# Fitting an antibody Fv to the strand and helix of a DUF6894 protein

How do you bury a hydrophobic patch while satisfying the polar groups around it? This site on a DUF6894 family protein from an unclassified Bradyrhizobium combines valines and a leucine with helical aspartates, polar strand residues and a short loop.

Target: MPRYVFRIRQGTYSSDVHVDLADHDAAWHEGAKVCSDLIRDVVEDLKDSPEWRLEVSDEADEPLYLFRLTAETFKKE

Starting Fv: VH: QVQLVQSGAEMKKPGSSVKVSCKASGGTFKLDIIDWVRQAPGQGLEWMGGIHVLFGVAKYAEKFQGRLTITADRATNTAYMELSSLRFEDTAIYYCARKIYDPKKSIWMYYWGQGTLVTVSS VL: DIVMTQSPLSLPVTPGEPASISCRSNQSLLDSEGKNRLNWYLQRPGQSPQVLIYFASNRQPGVPDRFSGSGSGTDFTLKISRVEAEDVGVYYCMQNLDMTATFGPGTKVDIK

Here is the predicted structure of the unmutated complex.
Amino acid sequence: MPRYVFRIRQGTYSSDVHVDLADHDAAWHEGAKVCSDLIRDVVEDLKDSPEWRLEVSDEADEPLYLFRLTAETFKKE
Amino acid sequence: QVQLVQSGAEMKKPGSSVKVSCKASGGTFKLDIIDWVRQAPGQGLEWMGGIHVLFGVAKYAEKFQGRLTITADRATNTAYMELSSLRFEDTAIYYCARKIYDPKKSIWMYYWGQGTLVTVSS
Amino acid sequence: DIVMTQSPLSLPVTPGEPASISCRSNQSLLDSEGKNRLNWYLQRPGQSPQVLIYFASNRQPGVPDRFSGSGSGTDFTLKISRVEAEDVGVYYCMQNLDMTATFGPGTKVDIK
């Protein structure tokens, strides 16, 4: 099975995970599943750390997919 | 409050298996990496393996390949390690540890369980 | 495999004086983002280990500022600017690249 690298990032948070999956399409679906699992836990933190990223690369470290969750706070005077 | 509470001490015979639990409270368990570290009497710390809960991916020190299994149960926020084919030299305190990122403060928080003494003797 | 060493293995100290512990890896501990995946731990007698420093130089909340970490790549140092009696115990460095970890052998810090 091909190996993929999933990199989760938010602020100084960084976690790299190696996962064996059938192909690139399986890697995309795994990324989407991770985002779905995490969205409720991550969204409250986006106020203070406004970008959460999941980067998916192949074994040669070539980028394949980027999943990004962001929130913006509009300033008042 | 963030806590890690481990199962109680175990007395085991050579050749048997032990399963130690590590229940997490506080924080978000599925975002964790849970590590297992042991310390034999009078010895230093030895990393055994760890699991990334979200992906369900475990890694093991080469020394323990084939006889250590690490799992996590998201429904109960509990990580487990099971060490089989126990030997006298497996007598040690077994710790679980987790790290949690606080995005509001941009800091890492590290927590250790209280330890579980496993004694292997005839 | 990554091998971690520490120097010295035993460090007698006088309260109020500085102390320094060296940690060396046989491979670079820089990750793909340029962060040094090196932590420092203290285990006081009879207690679970506690982290002092993560990413080579970041103090854990609640850790006194007399503790500082420095270094990059393969060579790292933990410094205690003024040793206190509560600082006795065993200090470990640990690498945690790529979801794996290796502890150094430990440095026992004791009062003279």

All structures and binding outcomes here are computed, and none is measured. H: and L: mark the binder's heavy and light chains, numbered sequentially, while unprefixed residues belong to the target. Each variant is compared with the parent sequence, the best design up to that point.

## H:p.Pro103Ser and L:p.Glu33Asp

H:Pro103 in CDR-H3 rests against Asp45, while L:Glu33 in CDR-L1 forms a salt bridge with Arg9 and a hydrogen bond with Ser14. Predicted binding is judged equivalent, so the parent stays. The serine hydrogen-bonds to Asp45, and the shorter aspartate keeps Ser14 but loses Arg9, changes that may cancel.

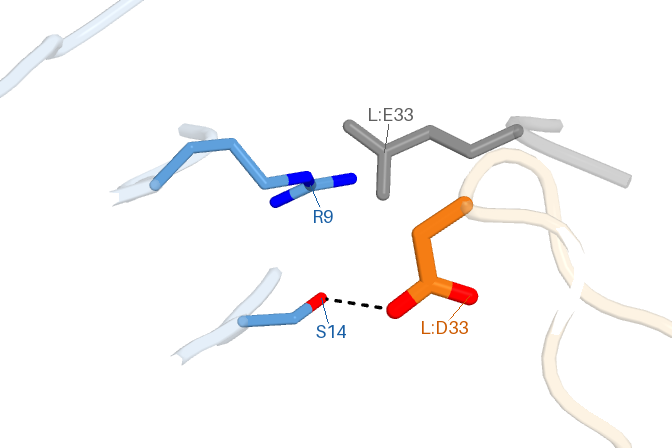
L:p.Glu33Asp near Arg9 and Ser14, with the old side chain gray, the new one orange and target residues blue. Dashes in these pictures mark polar contacts in a single prediction; the description keeps to bonds found in a majority of the models.

## H:p.Tyr101Gln and L:p.Asp98His

H:Tyr101 in CDR-H3 lies against Thr12 and Tyr13 and hydrogen-bonds to Thr12. L:Asp98 in CDR-L3 hydrogen-bonds to His18. After both replacements, predicted affinity holds, and neither is kept. The histidine makes no lasting contact, but the glutamine retains Tyr13 and bonds to the Ser14 backbone, perhaps compensating.

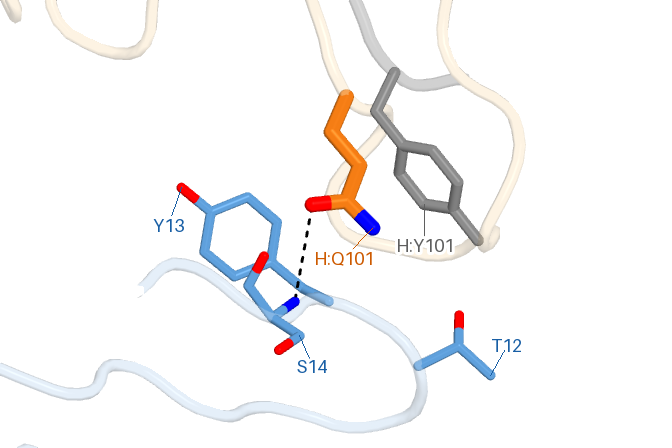
H:p.Tyr101Gln near Thr12, Tyr13 and Ser14, with the old binder overlaid on the new pose.

## H:p.Tyr101Phe and H:p.Ser106Gln

H:Tyr101 hydrogen-bonds to Thr12, which H:Ser106 in the same loop only grazes. This variant far outperforms the parent in prediction and takes its place. Phenylalanine preserves the ring contacts with Thr12 and Tyr13, while H:Gln106 bonds to both side chain and backbone of Thr12. Dividing packing and hydrogen bonding between two residues plausibly helps, though neither replacement is isolated.

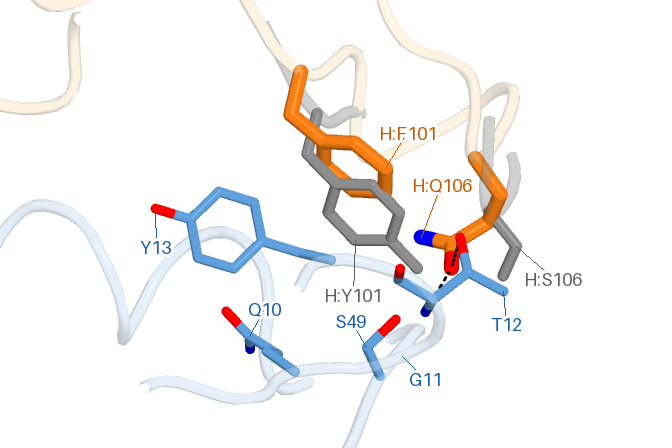
H:p.Tyr101Phe and H:p.Ser106Gln around Thr12 and Tyr13.

## H:p.Leu54Phe and H:p.Phe55Tyr

In CDR-H2, H:Leu54 meets helix residues Val34, Asp37 and Leu38, and H:Phe55 nestles among Phe6, Ile8, Val17 and Val34. Modelled engagement wanes sharply, and the pair is dropped. No reliable complex emerges to inspect, but a hydroxyl could be costly in the greasy pocket around H:Phe55.

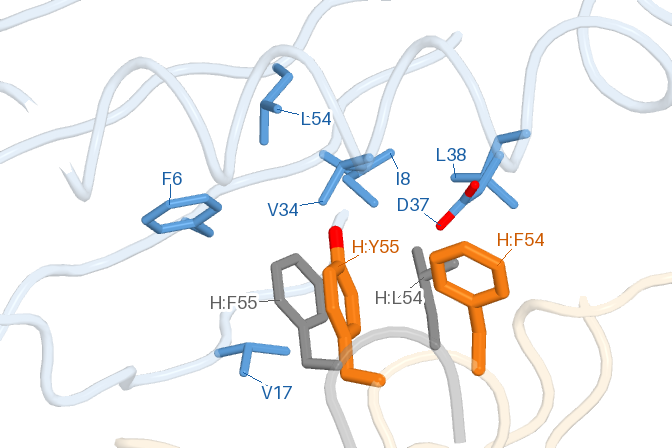
H:p.Leu54Phe and H:p.Phe55Tyr near Phe6, Ile8, Val17, Val34 and Leu38.

## H:p.Trp108Asp and L:p.Gln60Leu

H:Trp108 in CDR-H3 leans on Tyr13, whereas L:Gln60 in CDR-L2 has no regular partner on the target. Predicted affinity is reduced, so the parent stands. Neither new residue holds a contact. The likelier cause is trading a broad aromatic surface for a small carboxylate.

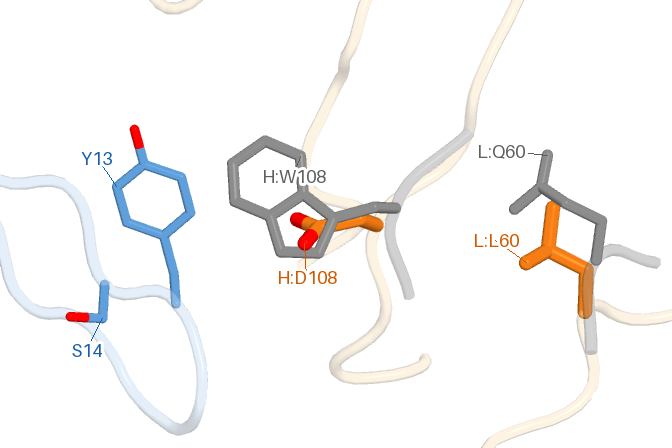
H:p.Trp108Asp and L:p.Gln60Leu, shown with Tyr13 and Ser14.

## H:p.Pro103Ser and L:p.Glu33Ala

H:Pro103 still touches Asp45, and L:Glu33 engages Arg9 and Ser14. With serine and alanine in place, computed binding rises, and both are carried forward. H:Ser103 bonds to Asp45, and as the alanine gives up the salt bridge, neighboring L:Ser32 bonds to Arg9. Exposed salt bridges often contribute little, which may explain why this one is dispensable. The earlier serine variant had a different parent, so credit remains shared.

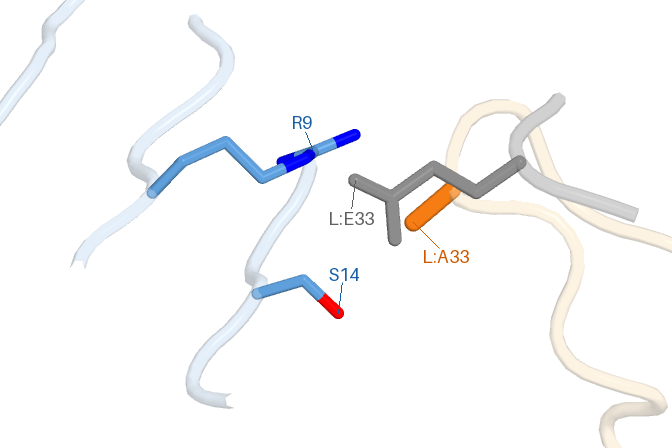
L:p.Glu33Ala beside Arg9 and Ser14.

## H:p.Phe101Leu and L:p.Asp98Tyr

H:Phe101 covers Thr12 and Tyr13, while L:Asp98 now just brushes His18. Predicted binding is judged far worse, and the variant is discarded. Its placement is too uncertain to read. Leucine may fit the loop poorly, or the bulky tyrosine may interfere.

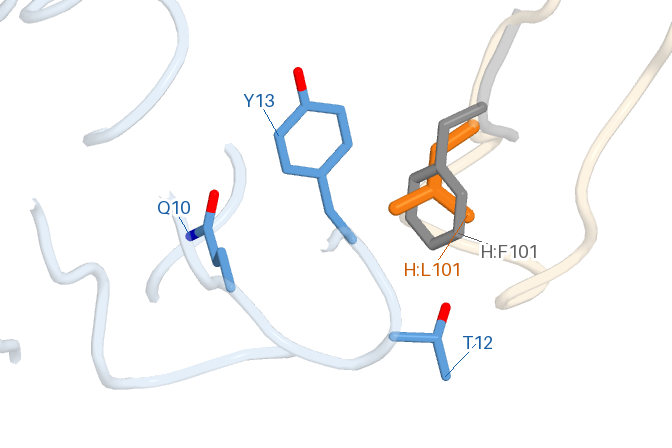
H:p.Phe101Leu near Gln10, Thr12 and Tyr13.

## H:p.Phe101Glu and L:p.Arg37Gly

The H:Phe101 ring again contacts Thr12 and Tyr13, and L:Arg37 in CDR-L1 skims Ser14. Expected affinity decreases steeply, leaving the parent in place. The model finds no dependable arrangement. A charge at a packing position and a glycine that loosens CDR-L1 are both plausible liabilities.

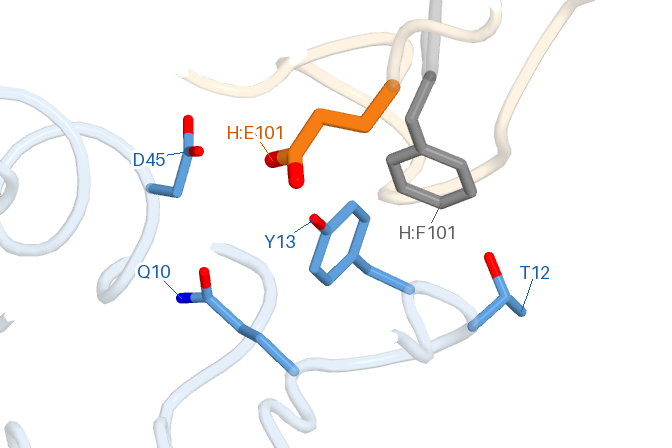
H:p.Phe101Glu with Gln10, Thr12, Tyr13 and Asp45.

## H:p.Leu31Lys and H:p.Phe101Leu

H:Leu31 in CDR-H1 lightly touches Leu38, and H:Phe101 spans Thr12 and Tyr13. The variant badly underperforms the parent in prediction and is set aside. H:Lys31 gains a salt bridge to Asp45 and contacts with Tyr13, Leu38 and Asp41, but H:Leu101 loses Thr12. Both H:Leu101 variants fare poorly, suggesting that the ring matters in this parent.

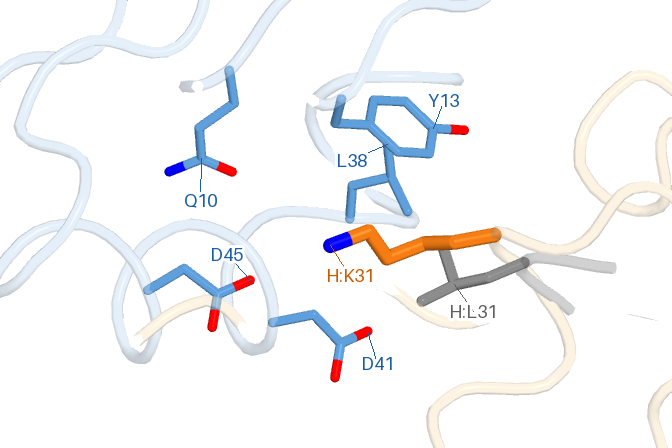
H:p.Leu31Lys among Tyr13, Leu38, Asp41 and Asp45.

## H:p.Phe101Tyr and H:p.Ser103His

H:Phe101 sits against the target loop, and H:Ser103 bonds to Asp45. Predicted engagement weakens greatly, so neither replacement stays. Tyrosine bonds to Thr12 again, and histidine keeps Asp45 while reaching Gln10 and Tyr13. However, H:Gln106 loses its packing and its bond to the Thr12 backbone, so the added bulk may displace it.

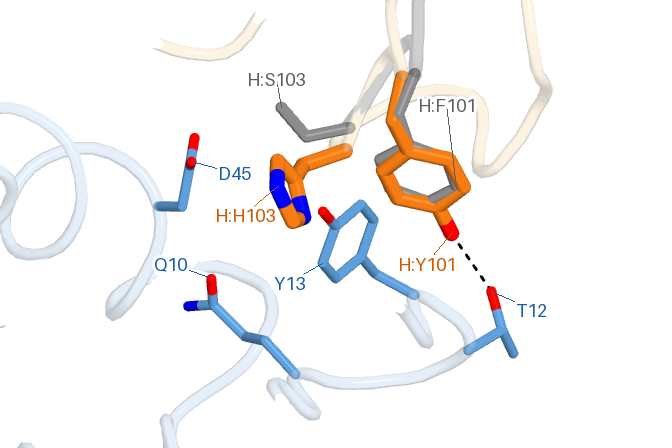
H:p.Phe101Tyr and H:p.Ser103His near Gln10, Thr12, Tyr13 and Asp45.

## L:p.Ser32Asn and L:p.Ala33Val

L:Ser32 hydrogen-bonds to Arg7, Arg9 and Asp16, while L:Ala33 grazes Arg9 and Ser14. Modelled affinity is essentially unchanged, and the parent remains. Asparagine retains only Asp16, and valine hardly reaches Ser14, suggesting that the arginine contacts are expendable.

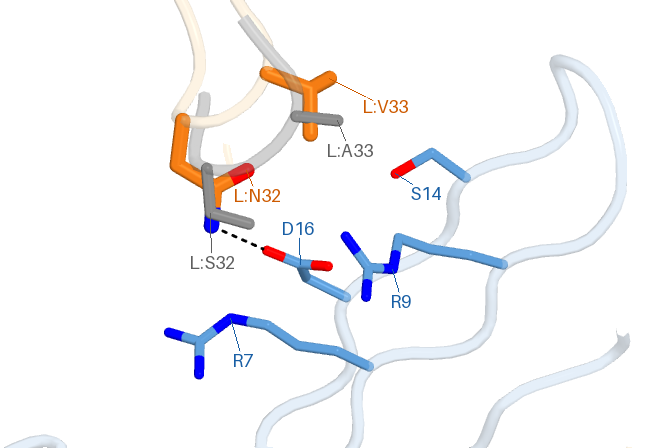
L:p.Ser32Asn and L:p.Ala33Val beside Arg7, Arg9, Ser14 and Asp16.

## H:p.Phe101Met and L:p.Ser32Gln

These replacements remove the ring against Thr12 and Tyr13 and the hydroxyl serving Arg7, Arg9 and Asp16. With both in place, predicted binding falls heavily, and they are rejected. No trustworthy structure results. Since L:Asn32 is tolerated, flexible methionine is the stronger suspect, although the longer glutamine could contribute.

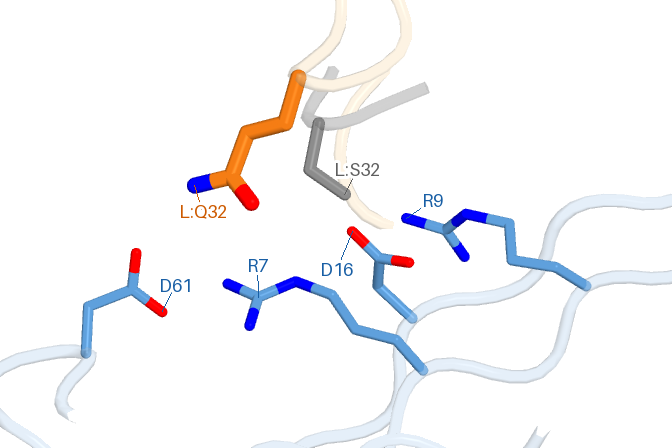
L:p.Ser32Gln near Arg7, Arg9 and Asp16.

## H:p.Lys30His and L:p.Arg37Gln

H:Lys30 in CDR-H1 bonds to the Asp37 backbone and forms a salt bridge with Asp41. L:Arg37 has only marginal contact with Ser14. Computed binding is judged comparable, so the parent stays. Histidine hydrogen-bonds to Asp41, and the glutamine has no stable partner. A polar contact apparently suffices at Asp41.

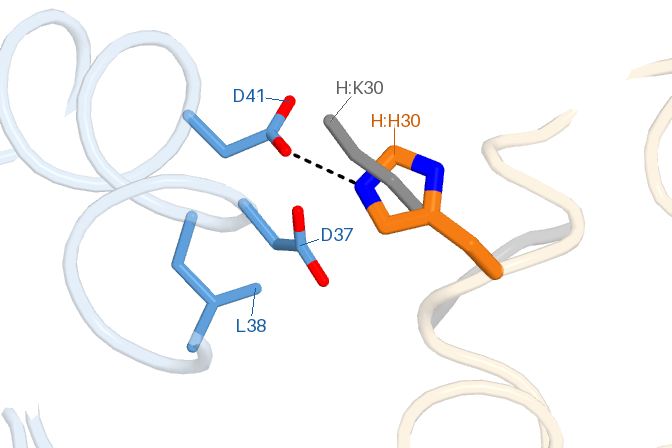
H:p.Lys30His by Asp37, Leu38 and Asp41.

## H:p.Leu54Tyr and H:p.Val57Tyr

H:Leu54 contacts Asp37 and Leu38, and H:Val57, also in CDR-H2, lies on Val17 and Val19. Predicted affinity decreases, and the pair is not kept. H:Tyr54 meets Val34 and bonds to Asp37. H:Tyr57 leaves the valines for His18, while H:Phe55 loses Ile8 and gains Val19. The larger residue at H:57 may disturb the fit along the strand.

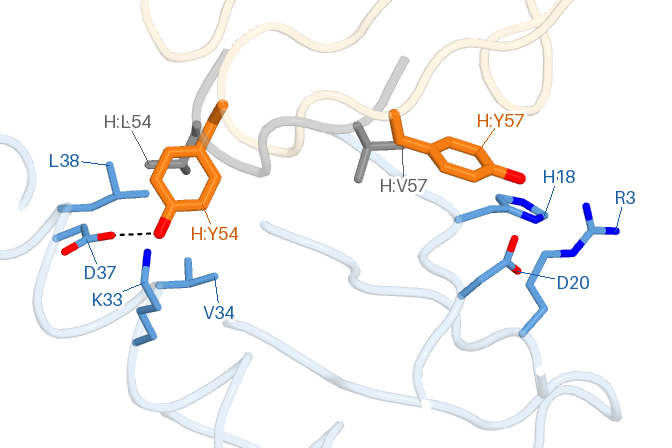
H:p.Leu54Tyr and H:p.Val57Tyr with His18, Val34, Asp37 and Leu38.

## H:p.Ile100Met and L:p.Ala101Gly

Neither H:Ile100 in CDR-H3 nor L:Ala101 in CDR-L3 consistently touches the target. The variant trails the parent in prediction and is dropped. The new residues make no lasting contact either, so direct interactions do not explain the loss. Altered loop support might.

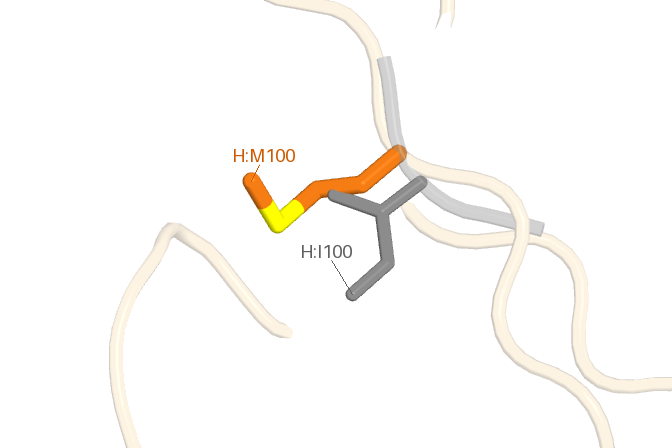
H:p.Ile100Met, with no target residue close enough to draw.

## H:p.Leu54Tyr and H:p.Trp108Tyr

H:Leu54 rests on Asp37 and Leu38, and H:Trp108 on Tyr13. Modelled engagement intensifies, making this the new parent sequence. H:Tyr54 again meets Val34 and bonds to Asp37, while H:Tyr108 keeps Tyr13 and adds a bond to the Ser14 backbone. Each combines packing with hydrogen bonding, which likely suits these mixed surfaces. The result also casts suspicion on H:Tyr57 in the earlier pairing.

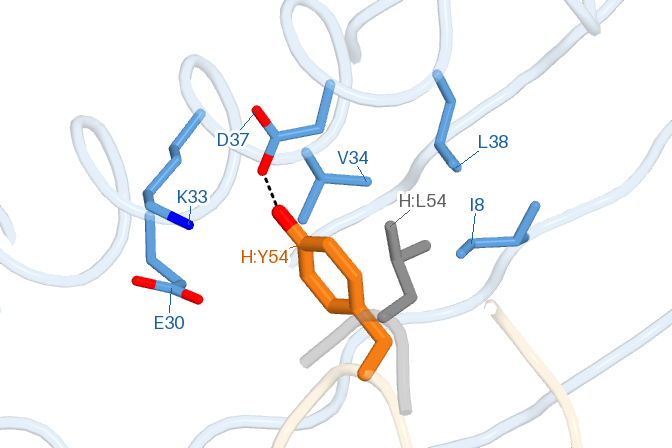
H:p.Leu54Tyr against Val34, Asp37 and Leu38.

## H:p.Asp32Ser and H:p.Met109Gly

H:Asp32 in CDR-H1 and H:Met109 in CDR-H3 both lack persistent target contacts. Predicted affinity is greatly reduced, so the parent is retained. The new residues also stay clear of the target, yet H:Phe101 loses Thr12 and H:Gln106 loses hydrogen bonds to it. The original side chains may brace CDR-H3.

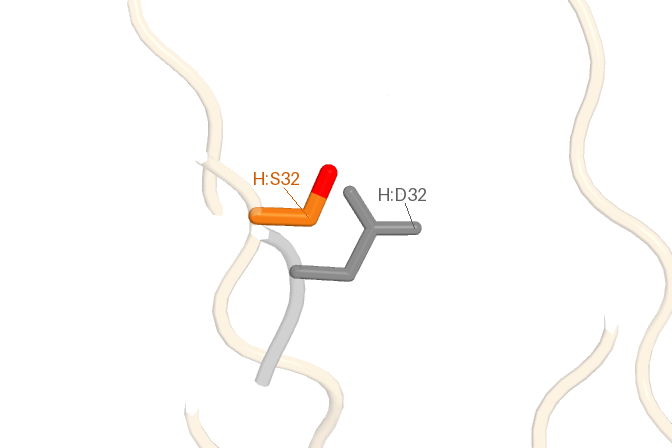
H:p.Asp32Ser, with no target residue within drawing range.

## H:p.Tyr54Leu and L:p.Lys35Arg

H:Tyr54 contacts Val34 and bonds to Asp37, while L:Lys35 in CDR-L1 grazes Thr12. With these replacements, expected binding falls, and the parent stands. Arginine bonds to the Thr12 and Ser14 backbones, but leucine keeps only Val34. Losing Asp37 plausibly outweighs the new bonds.

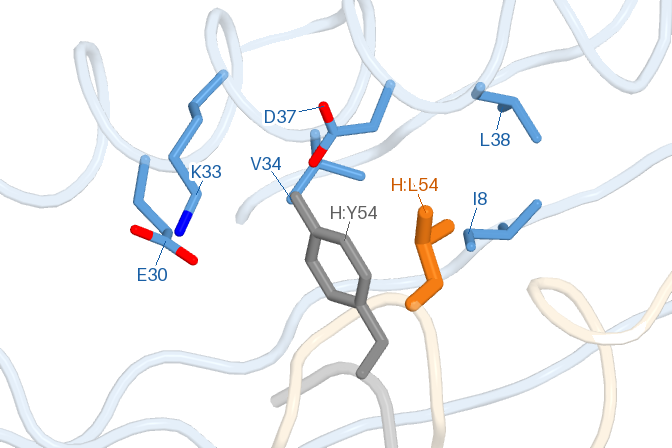
H:p.Tyr54Leu near Val34 and Asp37.

## The resulting design

The best design carries H:p.Leu54Tyr, H:p.Tyr101Phe, H:p.Pro103Ser, H:p.Ser106Gln, H:p.Trp108Tyr and L:p.Glu33Ala. It is predicted to bind far better than the start, with moderate confidence in the modelled interface.

Final Fv: VH: QVQLVQSGAEMKKPGSSVKVSCKASGGTFKLDIIDWVRQAPGQGLEWMGGIHVYFGVAKYAEKFQGRLTITADRATNTAYMELSSLRFEDTAIYYCARKIFDSKKQIYMYYWGQGTLVTVSS VL: DIVMTQSPLSLPVTPGEPASISCRSNQSLLDSAGKNRLNWYLQRPGQSPQVLIYFASNRQPGVPDRFSGSGSGTDFTLKISRVEAEDVGVYYCMQNLDMTATFGPGTKVDIK

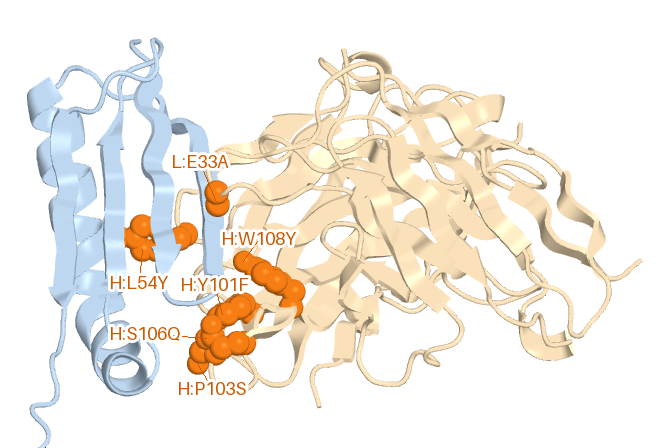
The final complex, with the target pale blue, the binder pale orange and side chains differing from the start as orange spheres.

## What the target asks of a binder

At the Thr12 and Tyr13 loop, the predictions favor H:Phe101 for packing, H:Gln106 for hydrogen bonding, and an aromatic at H:108, where tyrosine also reaches Ser14. Glutamine at H:101 is tolerated in the starting sequence, but once H:Gln106 is present, every variant replacing H:Phe101 fares much worse, always alongside a second replacement.

Between strand and helix, they favor hydrophobic H:Phe55 against Phe6, Val17, Val19 and Val34, with compact H:Val57 beside it. The helical aspartates suit hydrogen-bond donors: H:Tyr54 for Asp37, lysine or histidine at H:30 for Asp41, and small H:Ser103 for Asp45. Serine or asparagine at L:32 serves Asp16, and Arg9 appears to need no salt bridge.

The predictions argue against a carboxylate at H:101 or H:108, extra bulk at H:57 or H:103, a hydroxyl at H:55, and glycine at positions that may support the loops. Because the replacements come in pairs, each of these preferences remains an inference.